Student: The target is a DUF3168 domain-containing protein: MIGAELQKAIFSALTADPALCDGRVYDNPPDDAQRLAATGAAWPYLAIGDDQVVDDGNTCSDGWEAFADIHVWSRALPRSKIEAKTLIAAVVERLSLLSTVDGFDVLVAALETSRTFRDPDGITEHGVVTMRFLLDPA

The starting antibody Fv, numbered sequentially along each chain, is: VH: QVQLQESGPGLVKPSQTLSLTCSFSGFSFSASLTSIGWIRQPSGKGLEWLAHILSDDLKAYNPSLKSRLTISKDTSKNQVSLKITSVTAADTAVYFCAHRVYLPIGLEYWGQGTLVTVSS VL: DIQMTQSTSSLSASVGDRVTITCRASQSIDDFLNWYQQKPGKAVKLLIYYADNLESGVPSRFSGSGSGTDYTLTISSLQQEDFATYFCQQALILPWTFGQGTKLEIK

Structure prediction before any mutation:
């Protein structure tokens, strides 16, 4: 299933040595206490959102267009903006260079949108990176 | 203290391969998200990013030149190298290497630059 | 690619003046905007990162502002050593791209 292989590839890119967020990269993030207990820190962390796969065979081959959201969560007061921005840039760079998805050739890996904002709690910075992938069967 | 120094041939003939070396000191090129890259500046013109290599050997190239560029590192010698194949007069420029530190994401440390002239 | 435009290529000013240099991106860069200073015979110097953060060791008379596509570098009271060329750079999308530069000259 292309969605599962893309998720694995994204996870591998974000946790490649040296791992982003000391390896706090999740598809279903545990709560703060669980992250703290498991890794020694609750922040920052990355969450890989549910991907949107568009099976569009209207290109020159049996290709797939996929969109994946990566969420950046940072609470490094008073400088939380800097940490969140740094992690966004790192996510964009690593995923833009993604070349291997098992069973697929990666034709395009590119940033679609990036947004950074302060959460309603007034202390958490939240980044959302949307990446676009074009994949062909290998 | 962080230091970077470019070395290159000075003069290269058209169609040959230009080879550049960046020698660095004063930091560990094993830290997360650090990179060394190459930027060039033709005389009286702006800056053009060419390529960079991260500590984990991840490489990125400017697409407009990608087919001609090769970046590599030798951590035992504290060096990063760039090769540009099939050079023309358009490749005449000052070539800089620069170091990106994890925090901040910017080219915080630059070498002094080395002039390369492509001329018959 | 994201094009970075500095509409003013050269700017004349006197010591003590307040100077503003502008930079426009061809699309939103979400504050991933750096400013650099270049003087002949010297290494390029990072001044501002993430649009408005002052690099360590840079004098407080330098500041950055802006968002989205429009960014500015301000020197609040120009000093003799500030006559140089200033470049903006976006750091969101590869290839990283620079503005063409604004040369600040003595009037």
């Amino acid at each position: 299933m292309i969605g599962a292989e893309l998720q694995k590839a994204i996870f591998s890119a974000l946790t490649a040595d040296p791992a982003l967020c000391d390896g706090r990269v999740y598809d279903n993030p545990p709560d703060d206490a669980q992250r703290l207990a498991a890794t020694g820190a609750a922040w920052p962390y990355l969450a890989i959102g549910d991907d949107q796969v568009v099976d569009d065979g209207n290109t020159c081959s049996d290709g797939w267009e996929a969109f994946a959201d990566i969420h950046v969560w940072s609470r490094a007061l008073p400088r939380s903006k800097i940490e969140a921005k740094t992690l966004i840039a790192a996510v964009v760079e690593r995923l833009s260079l993604l070349s291997t998805v098992d069973g697929f050739d990666v034709l395009v890996a590119a940033l679609e949108t990036s947004r950074t904002f302060r959460d309603p709690d007034g202390i958490t910075e939240h980044g959302v990176v949307t990446m676009r992938f074009l994949l062909d069967p290998a | 203290q962080v230091q970077l120094q470019e070395s290159g041939p000075g003069l290269v003939k058209p169609s040959q391969t230009l080879s550049l070396t960046c020698s660095f000191s004063g930091f560990s090129f094993s830290a997360s998200l650090t990179s060394i890259g190459w930027i060039r500046q033709p005389s009286g013109k702006g800056l053009e990013w060419l390529a960079h290599i991260l500590s984990d050997d991840l490489k990125a190239y400017n697409p407009s030149l990608k087919s001609r560029l090769t970046i590599s590192k030798d951590t035992s010698k504290n060096q990063v190298s760039l090769k540009i194949t099939s050079v023309t007069a358009a490749d005449t420029a000052v070539y800089f290497c620069a170091h990106r530190v994890y925090l901040p994401i910017g080219l915080e440390y630059w070498g002094q630059g080395t002039l390369v002239t492509v001329s018959s | 690619d994201i094009q970075m435009t500095q509409s003013t290529s050269s700017l004349s000013a006197s010591v003590g003046d307040r100077v503003t240099i502008t930079c426009r991106a061809s699309q939103s860069i979400d504050d991933f905007l750096n400013w650099y200073q270049q003087k002949p015979g010297k290494a390029v110097k990072l001044l501002i990162y993430y649009a408005d953060n002052l690099e360590s060791g840079v004098p407080s008379r330098f500041s950055g502002s802006g968002s989205g596509t429009d960014y500015t570098l301000t020197i609040s009271s120009l000093q003799q050593e500030d006559f140089a060329t200033y470049f903006c750079q976006q750091a969101l999308i590869l290839p990283w791209t620079f503005g063409q530069g604004t040369k600040l000259e003595i009037k």

Tutor: All structures and mutation effects here come from computational prediction, not measurement.

Student: Does the mutant with VH p.Arg100Trp and VH p.Leu103Phe outperform the starting design?

Tutor: No, it is predicted to underperform badly, so the start remains the running best. There, VH Arg100 forms a salt bridge with target Glu93, and VH Leu103 rests against target Thr86. With both CDR-H3 residues made aromatic, the antibody cannot be placed reliably. Lost charge, added bulk or both could be responsible.

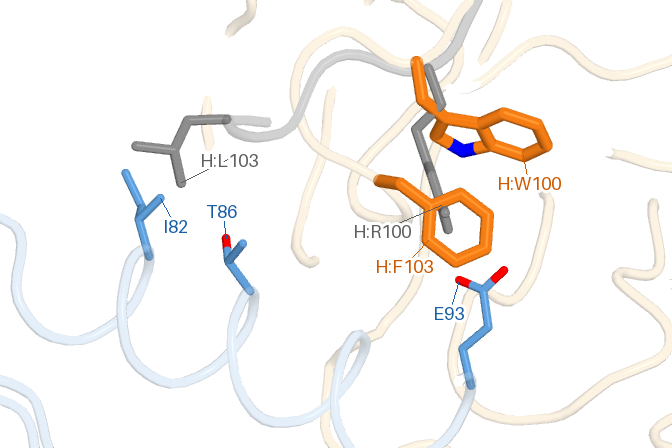
VH p.Arg100Trp and p.Leu103Phe are overlaid on the earlier pose, with old side chains gray, new ones orange, and target Ile82, Thr86 and Glu93 blue. In every panel, a dashed line is a polar contact in that particular model; a bond that most other predictions lack is treated as absent in the text.

Student: Tell me whether VL p.Asp30Tyr affects binding.

Tutor: It seems to: predicted binding weakens sharply. In CDR-L1, VL Asp30 makes a salt bridge and a backbone hydrogen bond with target Lys85, hydrogen-bonds to target Ser114 and Thr116, and touches target Arg115. The mutant has no dependable pose, suggesting that a large neutral ring suits this polar patch poorly.

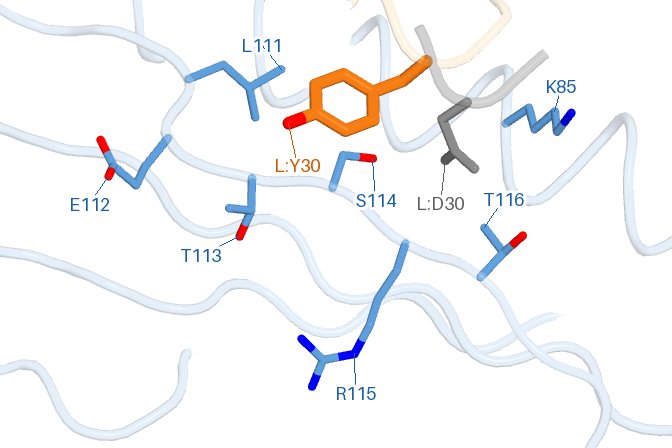
VL p.Asp30Tyr is shown with target Lys85 and Leu111 through Thr116.

Student: I'm worried VH p.Leu33Asp might wreck binding. Should I be?

Tutor: Yes, binding is predicted to worsen. VH Leu33, in CDR-H1, lies against target Leu20 and Ala90, and with aspartate the docking becomes uncertain. Those nonpolar neighbours probably cannot compensate a carboxylate for losing its surrounding water.

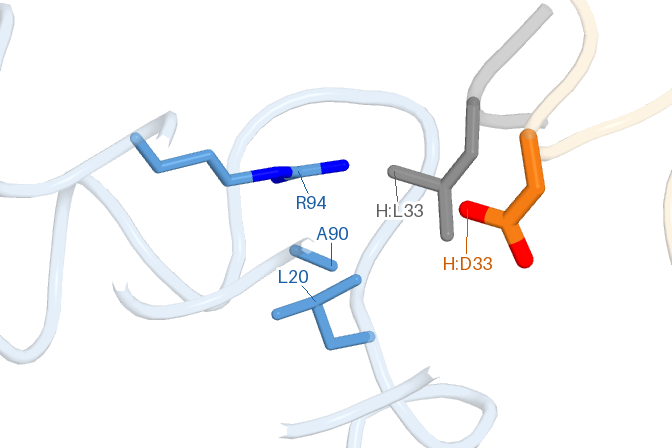
VH p.Leu33Asp is shown with target Leu20, Ala90 and Arg94.

Student: Say whether VH p.Arg100Ser hurts or helps.

Tutor: It hurts predicted binding greatly, and no trustworthy complex emerges. Serine is short and uncharged, so it cannot reproduce the salt bridge to target Glu93. Replacing VH Arg100 is damaging by itself, which points to that charge pair as an anchor.

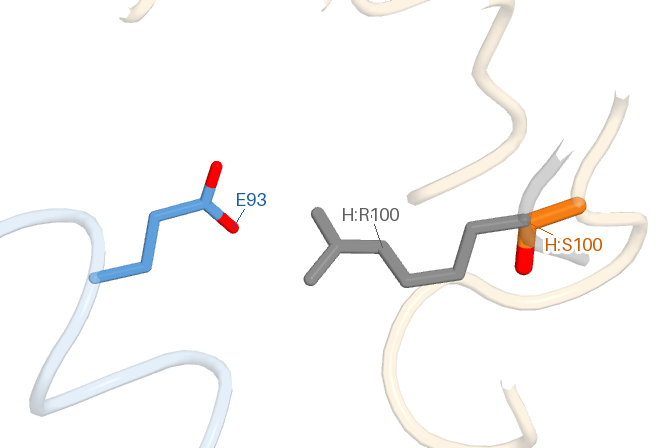
VH p.Arg100Ser is shown with target Glu93.

Student: Should VL p.Leu92Met be considered a gain-of-binding mutation?

Tutor: No, the computed loss is large. VL Leu92, in CDR-L3, nestles against target Leu111 and Ser114, whereas the mutant's placement is unclear. Methionine is also hydrophobic, so leucine's compact, branched shape may be what matters.

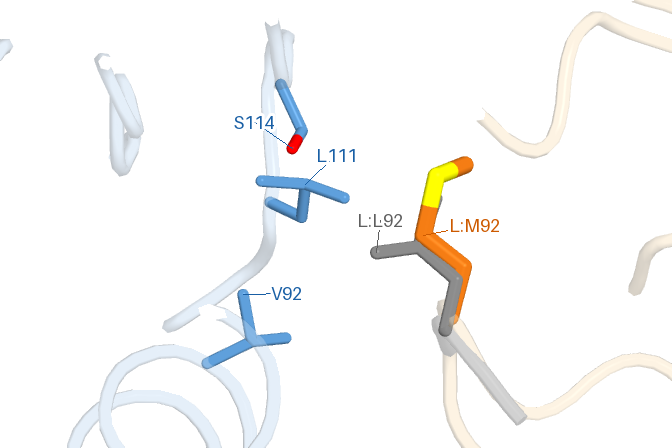
VL p.Leu92Met is overlaid on the earlier pose beside target Val92, Leu111 and Ser114.

Student: Is it correct to say that VH p.Ile36Val outperforms the running best?

Tutor: Correct, it is predicted to bind better and becomes the running best. Neither side chain at this CDR-H1 position touches the target consistently. Elsewhere, VH Leu33 replaces VH Ser32 against target Pro18, VH Leu58 leaves target Leu97, and VL Asp30 leaves target Arg115. Removing a methyl group may let the loop settle differently, but the contacts don't explain the gain.

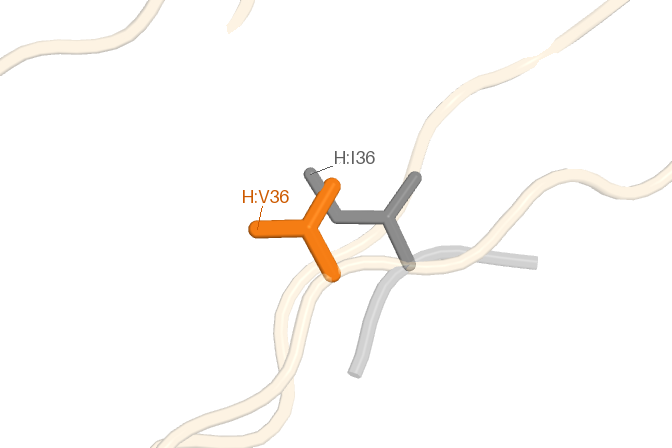
VH p.Ile36Val is shown with no target residue near enough to draw.

Student: Does VH p.Leu103Tyr affect binding?

Tutor: It appears to: modelled binding weakens, so leucine stays. VH Leu103 touches target Thr86, while tyrosine instead reaches target Ala89, Ala90 and Glu93, hydrogen-bonding to the last. VH Leu58 regains target Leu97, but VH Leu33 loses target Pro18 and Leu20. The new bond may not repay that lost nonpolar packing.

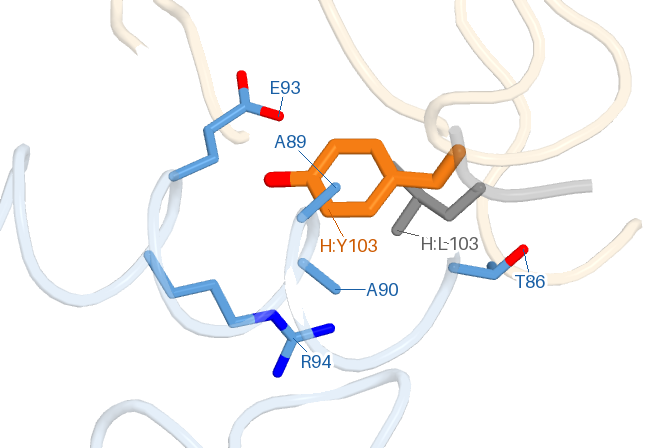
VH p.Leu103Tyr is shown with target Thr86, Ala89, Ala90 and Glu93.

Student: Should I prioritize VH p.Pro104Lys with VL p.Tyr49Val?

Tutor: No, deprioritize the pair; predicted binding falls. VH position 104, in CDR-H3, only grazes target Thr86 either way. VL Tyr49, a framework residue, leans on target Ile82, a contact the shorter valine doesn't maintain. VH Tyr102 also loses target Thr86, and VL Asp30 loses its hydrogen bond to target Ser114, though VH Leu58 regains target Leu97. The cost could lie in losing the aromatic ring, proline's rigidity or both.

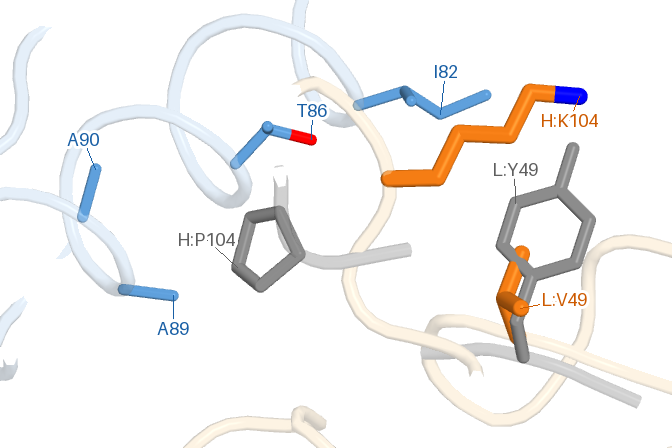
VH p.Pro104Lys and VL p.Tyr49Val are shown with target Ile82, Thr86, Ala89 and Ala90.

Student: Should I worry about VL p.Asn53Gln?

Tutor: Yes, binding is expected to worsen. Both amides at this CDR-L2 position contact target Ile82, but VL Tyr49 now loses its hold on that residue. The longer side chain may disturb this packing, apparently outweighing new contacts from VH Leu58 to target Leu97 and from VL Asp30 to target Ser114 and Arg115.

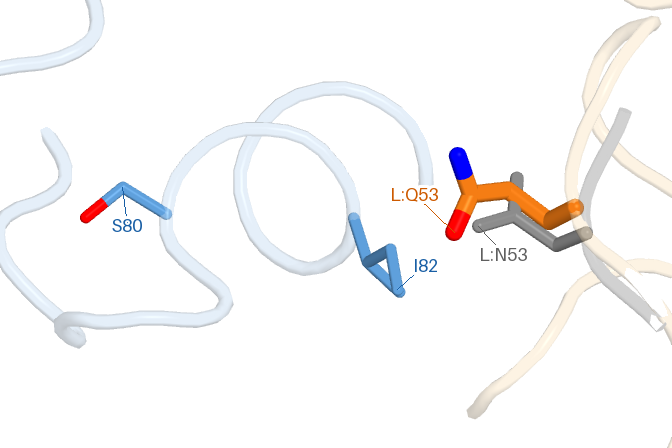
VL p.Asn53Gln is shown with target Ser80 and Ile82.

Student: Does VL p.Phe32Lys help or hurt?

Tutor: It hurts severely in the prediction, leaving the binding mode unresolved. VL Phe32, in CDR-L1, covers target Lys85, Ile88 and Ala89. Lysine removes the flat hydrophobic surface and would bring a positive charge near target Lys85, both plausible penalties.

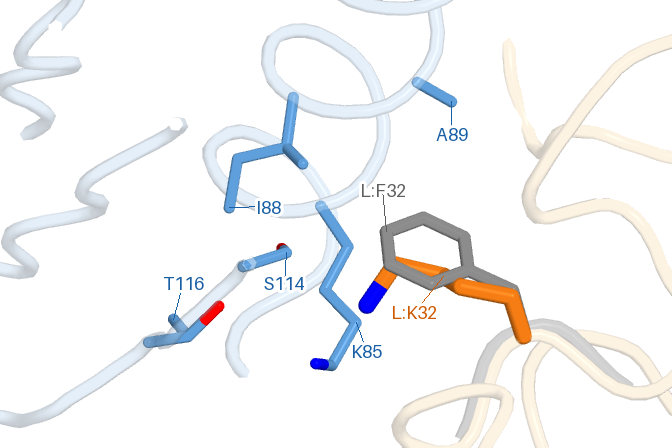
VL p.Phe32Lys is overlaid on the earlier pose beside target Lys85, Ile88 and Ala89.

Student: Does VH p.Pro104Thr with VL p.Asn53Met count as a gain-of-binding mutant?

Tutor: No, predicted binding drops steeply. Like the residues they replace, VH Thr104 just brushes target Thr86 and VL Met53 sits against target Ile82. The contacts don't account for the drop, and neither mutation can be singled out.

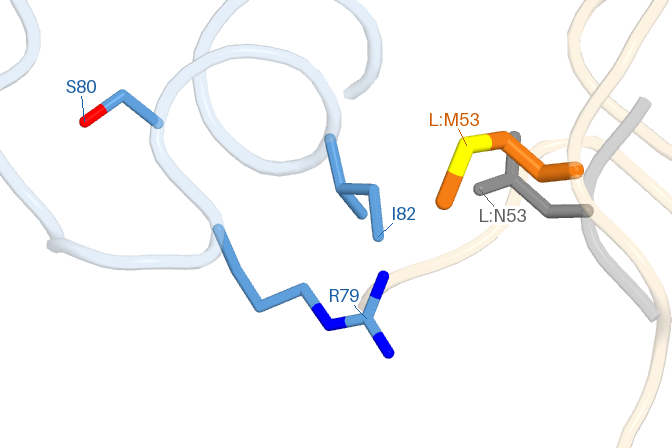
VL p.Asn53Met is shown with target Arg79, Ser80 and Ile82.

Student: Does VH p.Ser55Leu with VL p.Phe32Leu outperform the running best?

Tutor: No, it is predicted to fall far short, with no reliable pose. VH Ser55, in CDR-H2, hydrogen-bonds to the backbone of target Asp17, which leucine's side chain cannot do. At VL position 32, leucine offers less surface than the ring to target Lys85, Ile88 and Ala89. Either change might be costly.

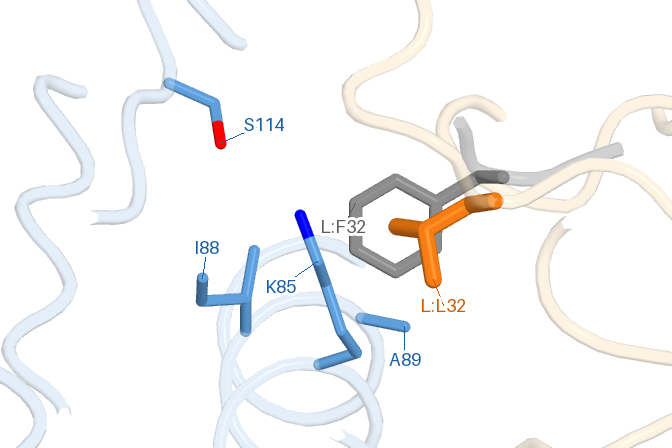
VL p.Phe32Leu is shown with target Lys85, Ile88, Ala89 and Ser114.

Student: Tell me whether VH p.His52Gly with VH p.Lys59Phe changes binding.

Tutor: It seems to: computed binding is much weaker, and the antibody's position becomes uncertain. In CDR-H2, VH His52 hydrogen-bonds to target Glu93, while VH Lys59 only skims target Leu97. Glycine removes a partner for that glutamate, a plausible cause, though the phenylalanine may contribute.

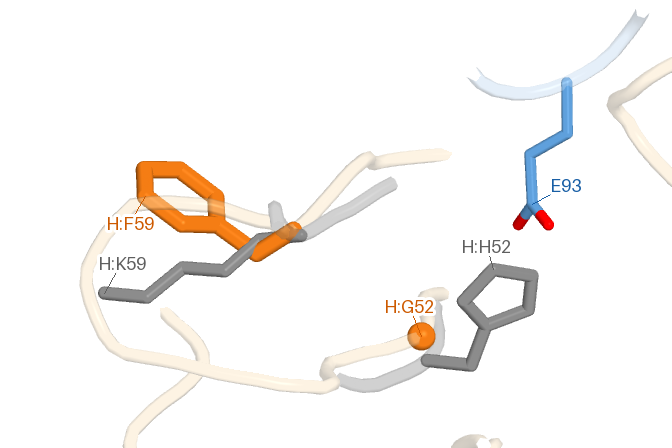
VH p.His52Gly and p.Lys59Phe are overlaid on the earlier pose beside target Glu93.

Student: Should I prioritize VL p.Leu92Trp?

Tutor: No, predicted binding falls heavily. VL Leu92 fits against target Leu111, but tryptophan yields no convincing complex. Since methionine also fares badly, this site seems to need a particular shape as well as hydrophobicity.

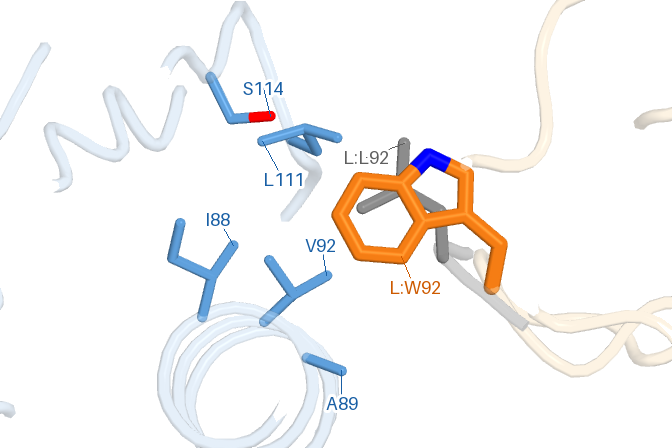
VL p.Leu92Trp is shown with target Ile88, Val92, Leu111 and Ser114.

Student: Should I worry about VH p.Tyr102Pro with VL p.Phe32Tyr?

Tutor: No, the pair is predicted to enhance binding, and both join the running best. VL Tyr32 keeps the ring's contacts with target Lys85, Ile88 and Ala89, and adds a hydrogen bond to that lysine's backbone. In CDR-H3, VH Tyr102 rests on target Thr86, which proline scarcely reaches. VH Ser32 takes target Pro18 back from VH Leu33, and VL Asp30 loses its salt bridge to target Lys85, so that bridge looks dispensable here. The added hydroxyl or a stiffer loop could explain the gain, but their effects can't be separated.

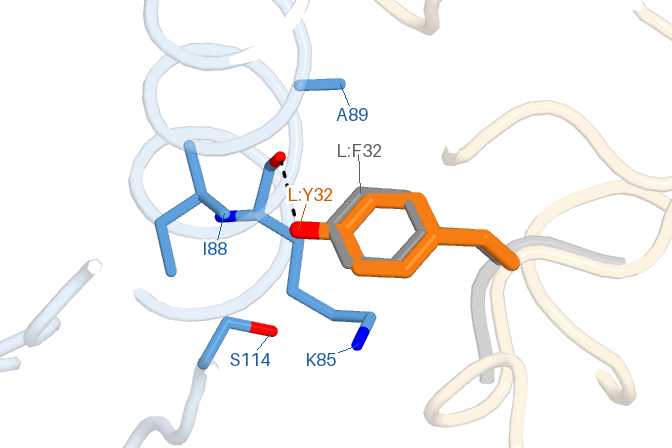
VL p.Phe32Tyr is shown with target Lys85, Ile88, Ala89 and Ser114.

Student: Say whether VL p.Trp96Tyr hurts or helps.

Tutor: It helps predicted binding and is kept. VL Trp96, in CDR-L3, has no consistent target contact, whereas tyrosine hydrogen-bonds to target Glu93. Its hydroxyl probably helps by giving that carboxylate another partner alongside VH His52 and Arg100.

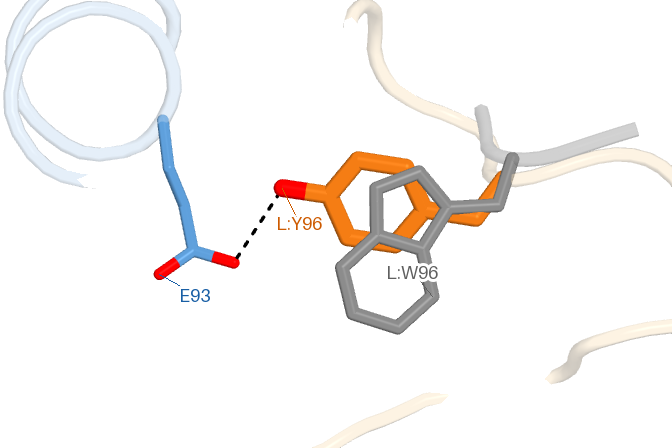
VL p.Trp96Tyr is shown with target Glu93.

Student: Which design is best overall?

Tutor: The one combining VH p.Ile36Val, VH p.Tyr102Pro, VL p.Phe32Tyr and VL p.Trp96Tyr. It is predicted to bind far better than the start, with a confidently modelled interface. Its sequence is: VH: QVQLQESGPGLVKPSQTLSLTCSFSGFSFSASLTSVGWIRQPSGKGLEWLAHILSDDLKAYNPSLKSRLTISKDTSKNQVSLKITSVTAADTAVYFCAHRVPLPIGLEYWGQGTLVTVSS VL: DIQMTQSTSSLSASVGDRVTITCRASQSIDDYLNWYQQKPGKAVKLLIYYADNLESGVPSRFSGSGSGTDYTLTISSLQQEDFATYFCQQALILPYTFGQGTKLEIK

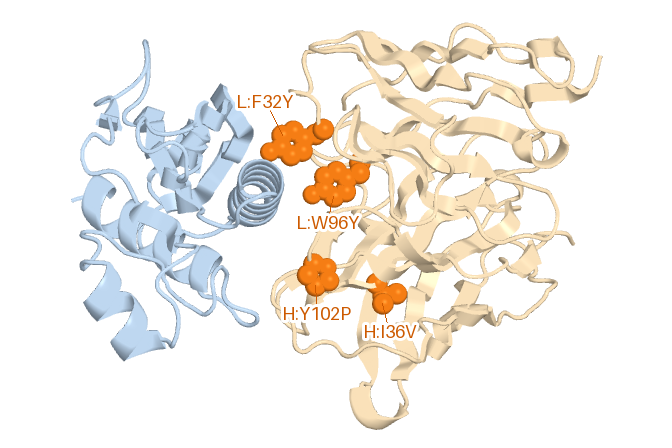
The final complex shows the target in pale blue, the antibody in pale orange, and side chains differing from the start as orange spheres.

Student: What does this target want from a binder?

Tutor: The predictions favor surrounding target Glu93, on a helix, with a positive charge and hydrogen-bond donors: VH Arg100, VH His52 and VL Tyr96. Along the same helix they favor aromatic rings, with VL Tyr32 over target Lys85 and Ala89, and VL Tyr49 and Tyr50 against target Ile82. Aliphatic VH Leu103 and Ile105 cover target Thr86.

Around that core, they favor small polar residues, VL Asp30 for target Lys85 and Ser114 and VH Ser55 for the backbone of target Asp17. Branched hydrophobic residues suit the nonpolar spots, with VL Leu92 and Ile93 at target Leu111 and VL Leu94 at target Leu97.

They disfavor removing the partners of target Glu93, placing aspartate at VH 33 or lysine at VL 32, and putting longer or bulkier side chains at VL 30, VL 53, VL 92 or VH 103, even when the swap looks conservative or adds a hydrogen bond.